Nanobody variants against a C-type lysozyme inhibitor domain

The target was a C-type lysozyme inhibitor domain-containing protein from Rhodobacterales.

Target sequence: MRSKDLVLSAGLVLCAGVAMADEMPQMTPAPEVFHYVCDRGVGIDAVYTGTDDAPAAVIYAEGRLISMSQAVSASGARYAEAAGASGYEWWTKGDTATLSYFDANYGESVTLFAFCNVAE

Starting nanobody, numbered sequentially: ELQLVESGGGLVQAGGSLTVSCAASGFSVRYSDVHWSRQAPGKERELVATIFLPGFTYYADTVKGRFTISRDNAKNTLYLQMNSLKPEDTAMYYCARAKYGGDTDDYWGQGTQVTVSG

Predicted complex (target, then binder):
């Protein structure tokens, strides 16, 4: 389609303007990144995603991104990499958190970084 | 220096709506797990709704679908929108910041009375 045809057709210019407006959706705000500072000064970054019915978290820790889903907890919010299998666990309580690793072979969690606090 | 001040309570007819507010100072609502609880006369205090630091929410079964917890981080204020009110919702409503590490450690406001008449 030639550009002068667009100009000669006022409707086509309007369609092009409308098409550009339709193709320019309102920008969705970027997900918030929470910066935690843990024991030994270690930084862990977290992004929380999902829905109220299926909360999720992605954290950057130990040189990798770790994708986790909410798991059952008695208090605060707990996120686990793998239900019933070995994997990372991120347990938050207000502005604090703990990173642990659950070893399904022994049925135990080992704390990796405690006293993680949200930094402003 | 922590303060939680609830407001917006009052008398409302069954089936009506009401919003209660909680102005916080001395801490950041954005960086906290905060909740609404209620206590009716002669009954134990019960959790109504929670909003966690990332923004996820939880509701007690008795209010789910009728109540909405929200916050305005710029105003450092917590809200509870209550719709389809029932006489059973009559209670003193409290906002609180959850404080993990003890069974009595939550910081509570003084409450706002909500009365639902049939």
């Amino acid at each position: 389609m030639r550009s002068k045809d667009l100009v000669l057709s006022a409707g086509l210019v309007l369609c092009a303007g409308v098409a550009m407006a339709d193709e320019m959706p309102q920008m969705t705000p970027a997900p918030e990144v929470f910066h935690y500072v843990c024991d030994r000064g270690v930084g862990i970054d977290a992004v929380y995603t999902g829905t109220d019915d299926a909360p999720a978290a992605v954290i950057y820790a130990e040189g990798r991104l770790i994708s986790m889903s909410q798991a059952v907890s008695a208090s605060g919010a707990r996120y686990a990499e793998a239900a019933g299998a070995s994997g990372y666990e991120w347990w938050t309580k207000g502005d604090t958190a703990t990173l642990s690793y659950f070893d399904a072979n022994y049925g135990e969690s080992v704390t990796l970084f405690a006293f993680c606090n949200v930094a402003e | 220096e922590l303060q939680l001040v609830e407001s917006g309570g009052g008398l409302v007819q069954a089936g009506g709506s009401l919003t209660v507010s909680c102005a916080a100072s001395g801490f950041s609502v954005r960086y906290s797990d905060v909740h609404w609880s209620r206590q009716a006369p002669g009954k134990e205090r019960e959790l109504v709704a929670t909003i966690f630091l990332p923004g996820f929410t939880y509701y007690a079964d008795t209010v789910k679908g009728r109540f909405t917890i929200s916050r305005d981080n710029a105003k450092n204020t917590l809200y509870l929108q209550m719709n389809s009110l029932k006489p059973e919702d009559t209670a003193m409503y409290y906002c609180a910041r959850a404080k993990y590490g003890g069974d009595t450690d939550d910081y509570w406001g003084q409450g706002t009375q909500v009365t639902v008449s049939g």

All structures here were predicted, and every change in binding was computed from them rather than measured.

The first step was Y100F in the binder's CDR3, where the tyrosine lay against target residues S75, G76 and K93. It was predicted to diminish binding, so the start remained the working design. The variant could not be placed reliably on the target. Since only the hydroxyl was removed, that group may have helped a ring sit on this fairly polar patch.

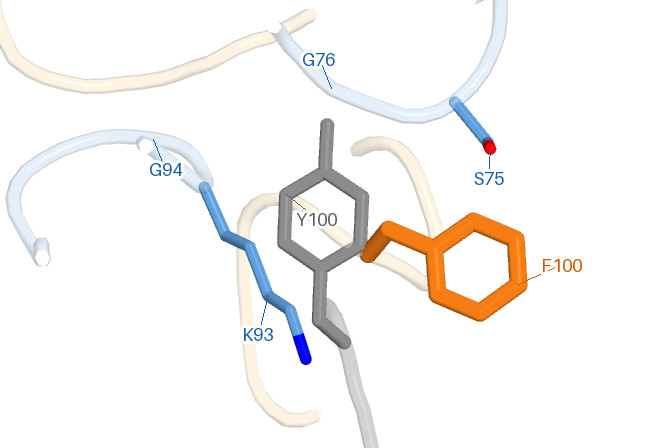
Y100F beside target S75, G76 and K93, with the old side chain in gray, the new one in orange and target residues in blue. The close-ups each come from a single predicted structure, whose polar contacts are dashed; the text follows the consensus of the predictions, so the two can differ.

F56M replaced a CDR2 phenylalanine that rested on target Y48, T49, T51 and P55. The result was a far poorer predicted binder, with no dependable model of the complex. Methionine is also hydrophobic, but its flexible chain probably could not cover this surface as a flat ring did.

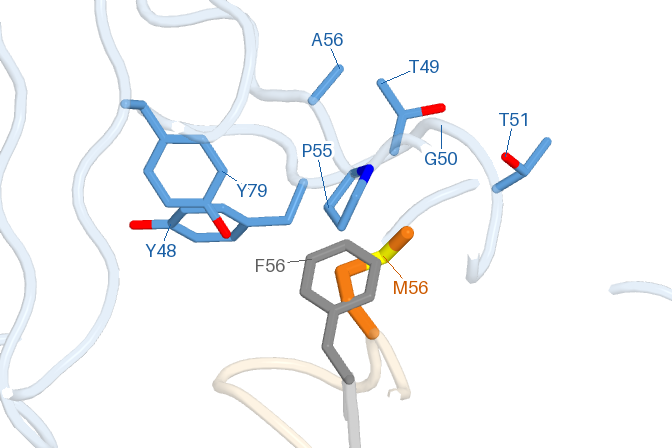
F56M near target Y48, T49, T51 and P55.

F56W put a larger ring in place of the same phenylalanine, on the patch around target Y48 and P55. This was predicted to diminish binding, though less severely than methionine. Its placement was uncertain, but the comparison suggested that the site preferred an aromatic ring of phenylalanine's size.

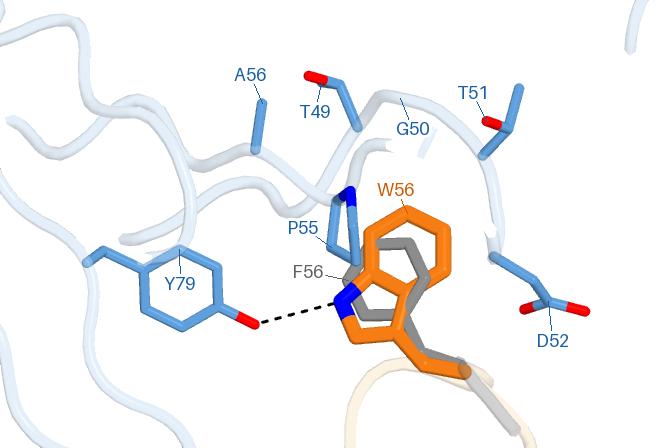
F56W near target T49, T51, P55 and Y79.

D33R/Y100T changed two loops. In CDR1, D33 had touched target G94 and hydrogen-bonded to its backbone, while Y100 had met target S75, G76 and K93. The pair was predicted to diminish binding sharply and gave no trustworthy pose. Reversing the charge at 33 was a plausible cause, although this step could not separate the two replacements.

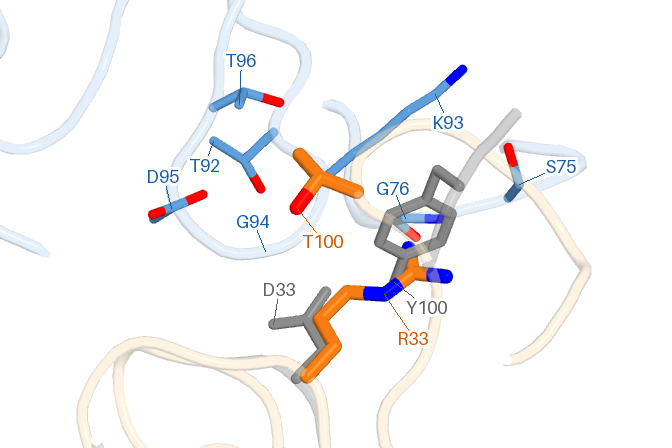
D33R/Y100T laid onto the earlier design's pose, with target S75, G76, K93 and G94.

Y100W exchanged the tyrosine next to target S75, G76 and K93 for tryptophan. This made a much poorer predicted binder, whose contacts could not be established. The bulkier ring may have crowded CDR3 against the target.

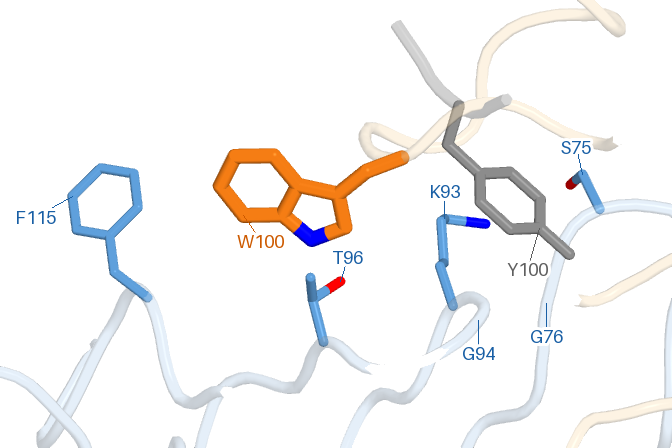
Y100W among target S75, G76, K93 and T96.

Next came L53A/Y100F, which shortened a CDR2 leucine touching target F34, G94 and D95 and again removed the hydroxyl from the ring beside target K93. It was predicted to diminish binding greatly, and no reliable complex emerged. Y100F alone had cost less, so losing the leucine's hydrophobic packing probably added to the damage.

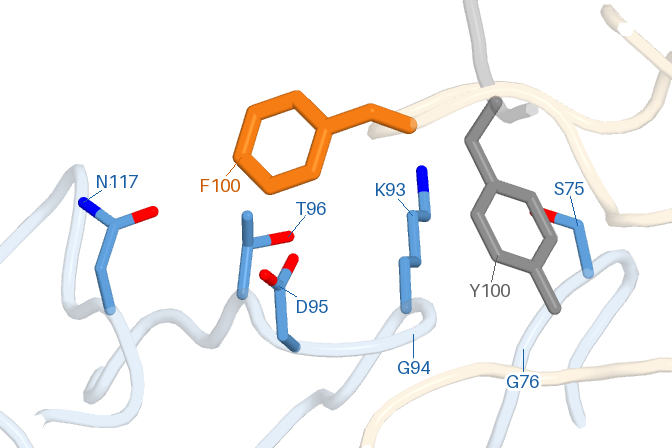
Y100F from the double variant, laid onto the earlier design's pose near target S75, G76 and K93.

D33K replaced only the aspartate that bonded to the backbone of target G94. The variant was a far poorer predicted binder and had no settled position on the target. Lysine cannot accept a hydrogen bond as a carboxylate does, and its charge may also have been unwelcome near target K93.

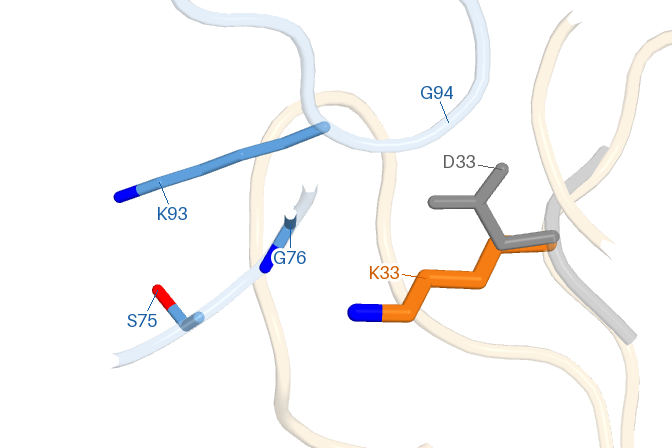
D33K laid onto the earlier design's pose, beside target K93 and G94.

With P54F, the CDR2 proline touching target Y48 became phenylalanine. This replacement was predicted to diminish binding heavily. There were no reliable contacts to explain it, but proline may have held the loop in shape, or the larger ring may have lacked room.

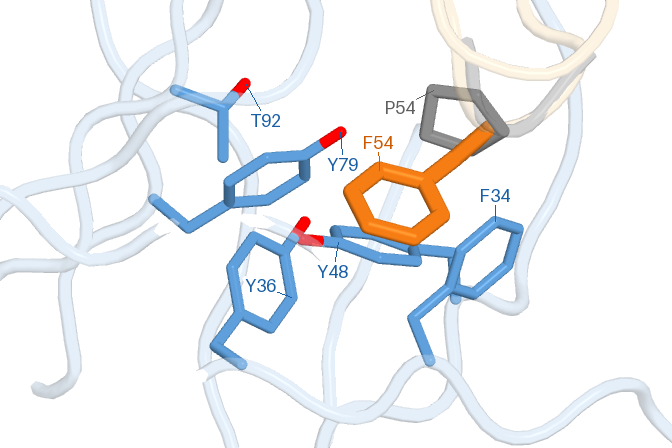
P54F laid onto the earlier design's pose, near target F34, Y36 and Y48.

Y31K altered a CDR1 tyrosine that leaned on target V118 and E120. Predicted binding was about the same, and the working design kept its tyrosine. The lysine still touched V118 and formed a salt bridge with E120, which perhaps just compensated for the lost ring.

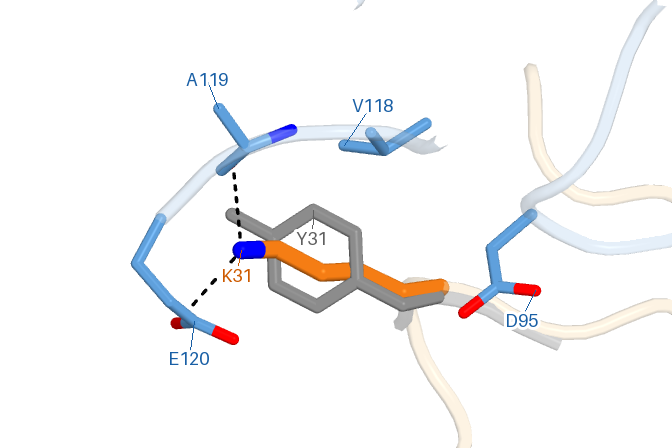
Y31K beside target V118 and E120.

Y100G removed the side chain that had rested on target S75, G76 and K93. It was predicted to boost binding and became part of the working design. The glycine only grazed target K93 and T96, but the neighbouring binder residue G101 gained a backbone hydrogen bond to T96, while binder L53 lost its contact with target G94. Removing the ring probably let CDR3 settle where its backbone could bond.

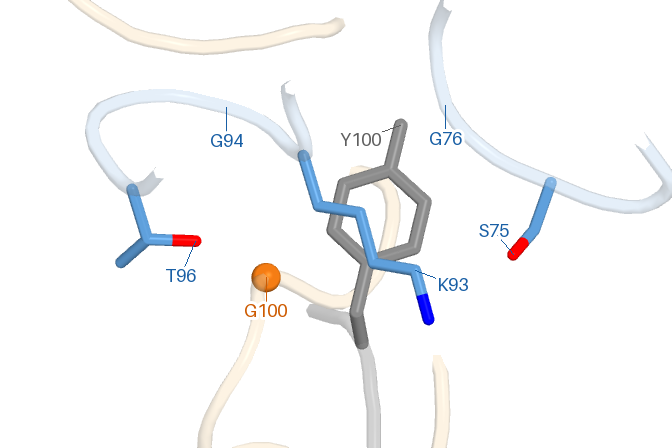
Y100G with target S75, G76, K93 and T96.

On that background, F52N/F56V replaced two CDR2 rings, F52 against target G76 and F56 against target Y48, T49, T51 and P55. A much poorer predicted binder resulted, without a credible pose. Lost aromatic packing was the likely reason, though neither replacement could be blamed individually.

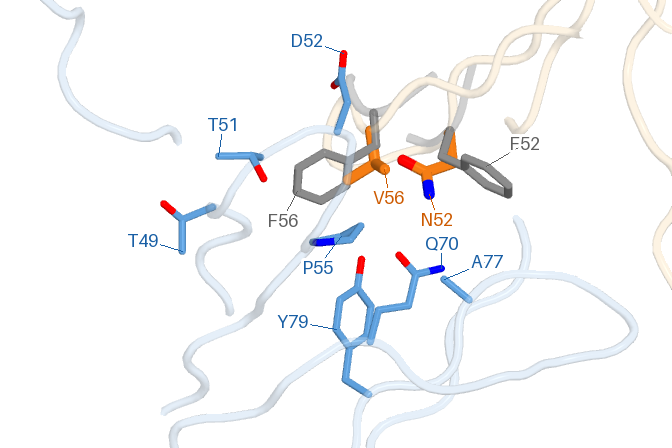
F52N/F56V near target T49, T51, P55 and A77.

T57K changed a CDR2 threonine that hydrogen-bonded to target D52 through both its backbone and its side chain. The variant was a better predicted binder and was carried forward. Lysine kept the backbone bond and lay against D52. No salt bridge appeared, but a positive charge may have suited the acidic target loop holding D52 and D53.

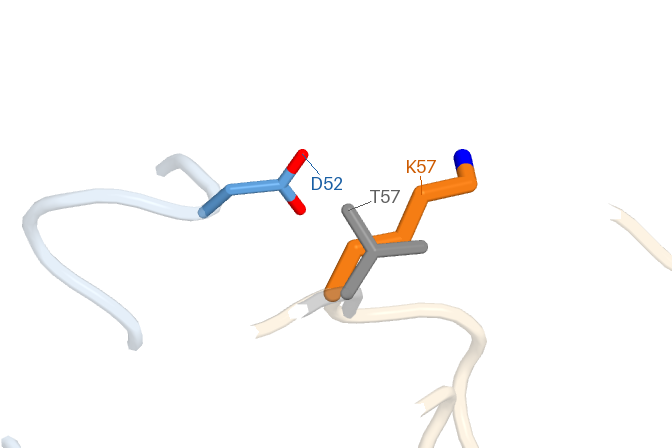
T57K beside target D52.

D33L put a nonpolar side chain of similar size in place of the aspartate bonded to target G94. It was predicted to diminish binding steeply, leaving the pose unresolved. Because leucine is neutral, the earlier losses at 33 probably reflected the missing carboxylate and not just the added positive charge.

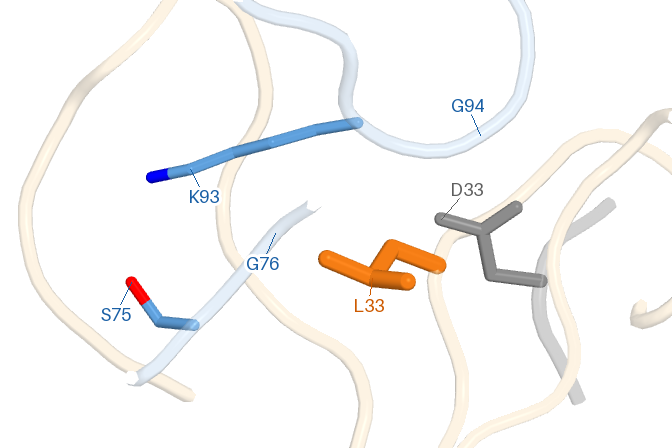
D33L near target G76, K93 and G94.

S28R/L53M combined a change at a CDR1 serine that had no lasting target contact with one at the leucine that now touched target F34 and D95. Together they were predicted to boost binding, and both entered the working design. M53 kept those contacts and also reached target G94 and V118, while binder Y31 gained a backbone-to-backbone hydrogen bond with target D95. R28 found no steady partner. The contacts pointed to methionine's longer reach, but neither replacement was tried alone.

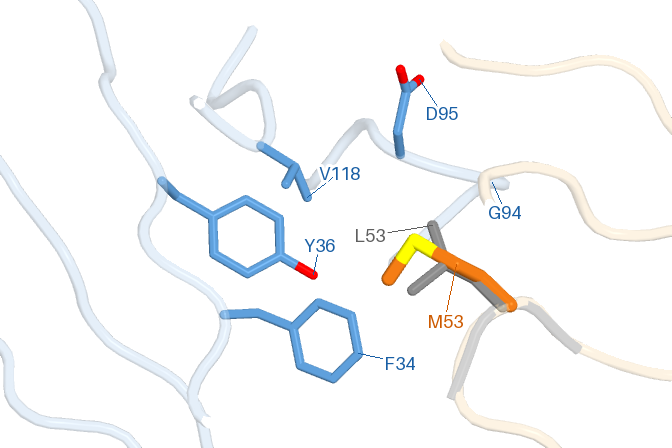
L53M among target F34, G94, D95 and V118.

G100S added a small side chain where glycine had only brushed target K93 and T96. It left predicted binding essentially unchanged, so glycine stayed. The serine rested against K93, suggesting that there was room for a small residue but little to gain from it.

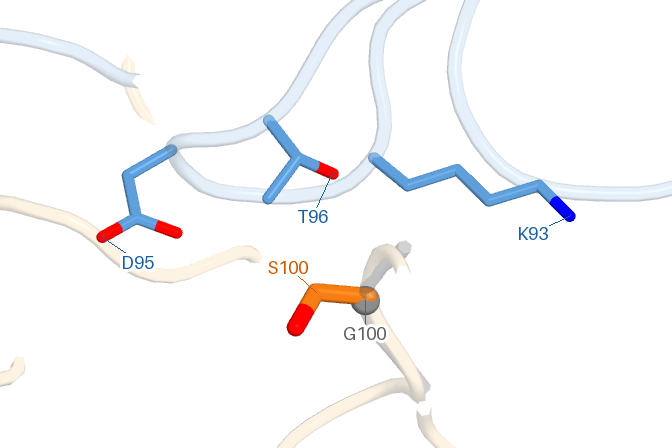
G100S near target K93, D95 and T96.

D33R, this time alone, replaced the aspartate bonded to the backbone of target G94. Against the working design it was a far poorer predicted binder, with no reliable placement. Like lysine and leucine, arginine presumably could not reproduce the aspartate's hydrogen bond.

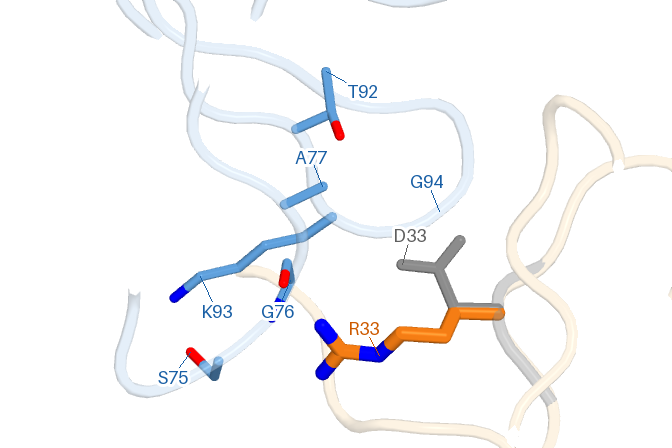
D33R laid onto the earlier design's pose, with target G76, K93 and G94.

M53K/K99L changed the methionine lying on target F34, G94, D95 and V118, along with a CDR3 lysine that scarcely reached target K93. The combination was predicted to diminish binding severely, and its contacts were uncertain. A charge against hydrophobic F34 and V118 was a likely cost, though K99L may have contributed.

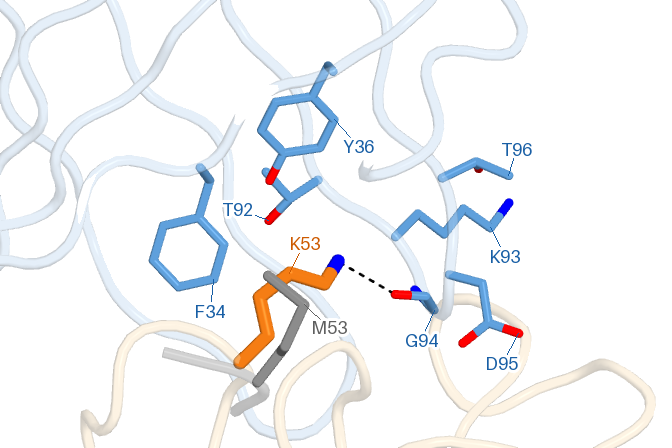
M53K near target F34, Y36, G94 and D95.

G100Y returned tyrosine to the position where glycine lightly touched target K93 and T96. This gave a poorer predicted binder, so glycine was retained. The ring again met target S75, G76 and K93, but binder G101 lost its hydrogen bond to target T96. That supported the idea that the backbone bond was worth more than the ring's packing.

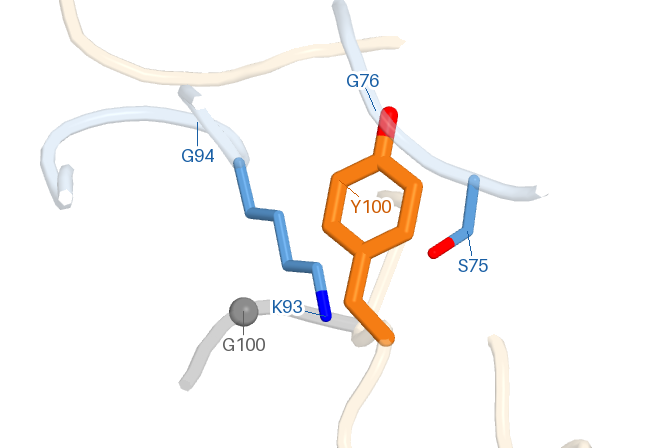
G100Y with the old binder laid onto the new pose, beside target S75, G76 and K93.

The best design overall carried S28R/L53M/T57K/Y100G. It was a far better predicted binder than the start, and its interface was modelled with confidence.

Final sequence: ELQLVESGGGLVQAGGSLTVSCAASGFRVRYSDVHWSRQAPGKERELVATIFMPGFKYYADTVKGRFTISRDNAKNTLYLQMNSLKPEDTAMYYCARAKGGGDTDDYWGQGTQVTVSG

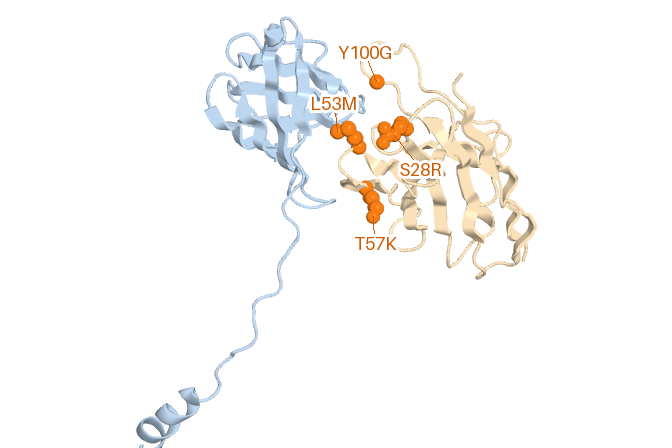
The whole final complex, with the target in pale blue, the binder in pale orange and side chains that differ from the start as orange spheres.

Taken together, the predictions favored a hydrophobic CDR2 on the binder: F52 on target G76 and A77, M53 reaching target F34 and V118, P54 on target Y48, and F56 across target Y48, T49, T51 and P55. They also favored aspartate at binder position 33 for its bond to target G94, lysine at 57 beside target D52, and glycine or serine at 100, which probably left binder G101 free to bond with target T96. Binder position 31 accepted tyrosine or lysine. Salt bridges from binder R30 to target E32 and from framework K64 to target D53 appeared in the final model, but their value was untested.

The predictions argued against aromatic rings at binder position 100, basic residues or leucine at 33, phenylalanine at 54, and methionine or tryptophan at 56. Alanine or lysine at 53, asparagine at 52 and valine at 56 also looked unfavorable, although that evidence came only from paired replacements.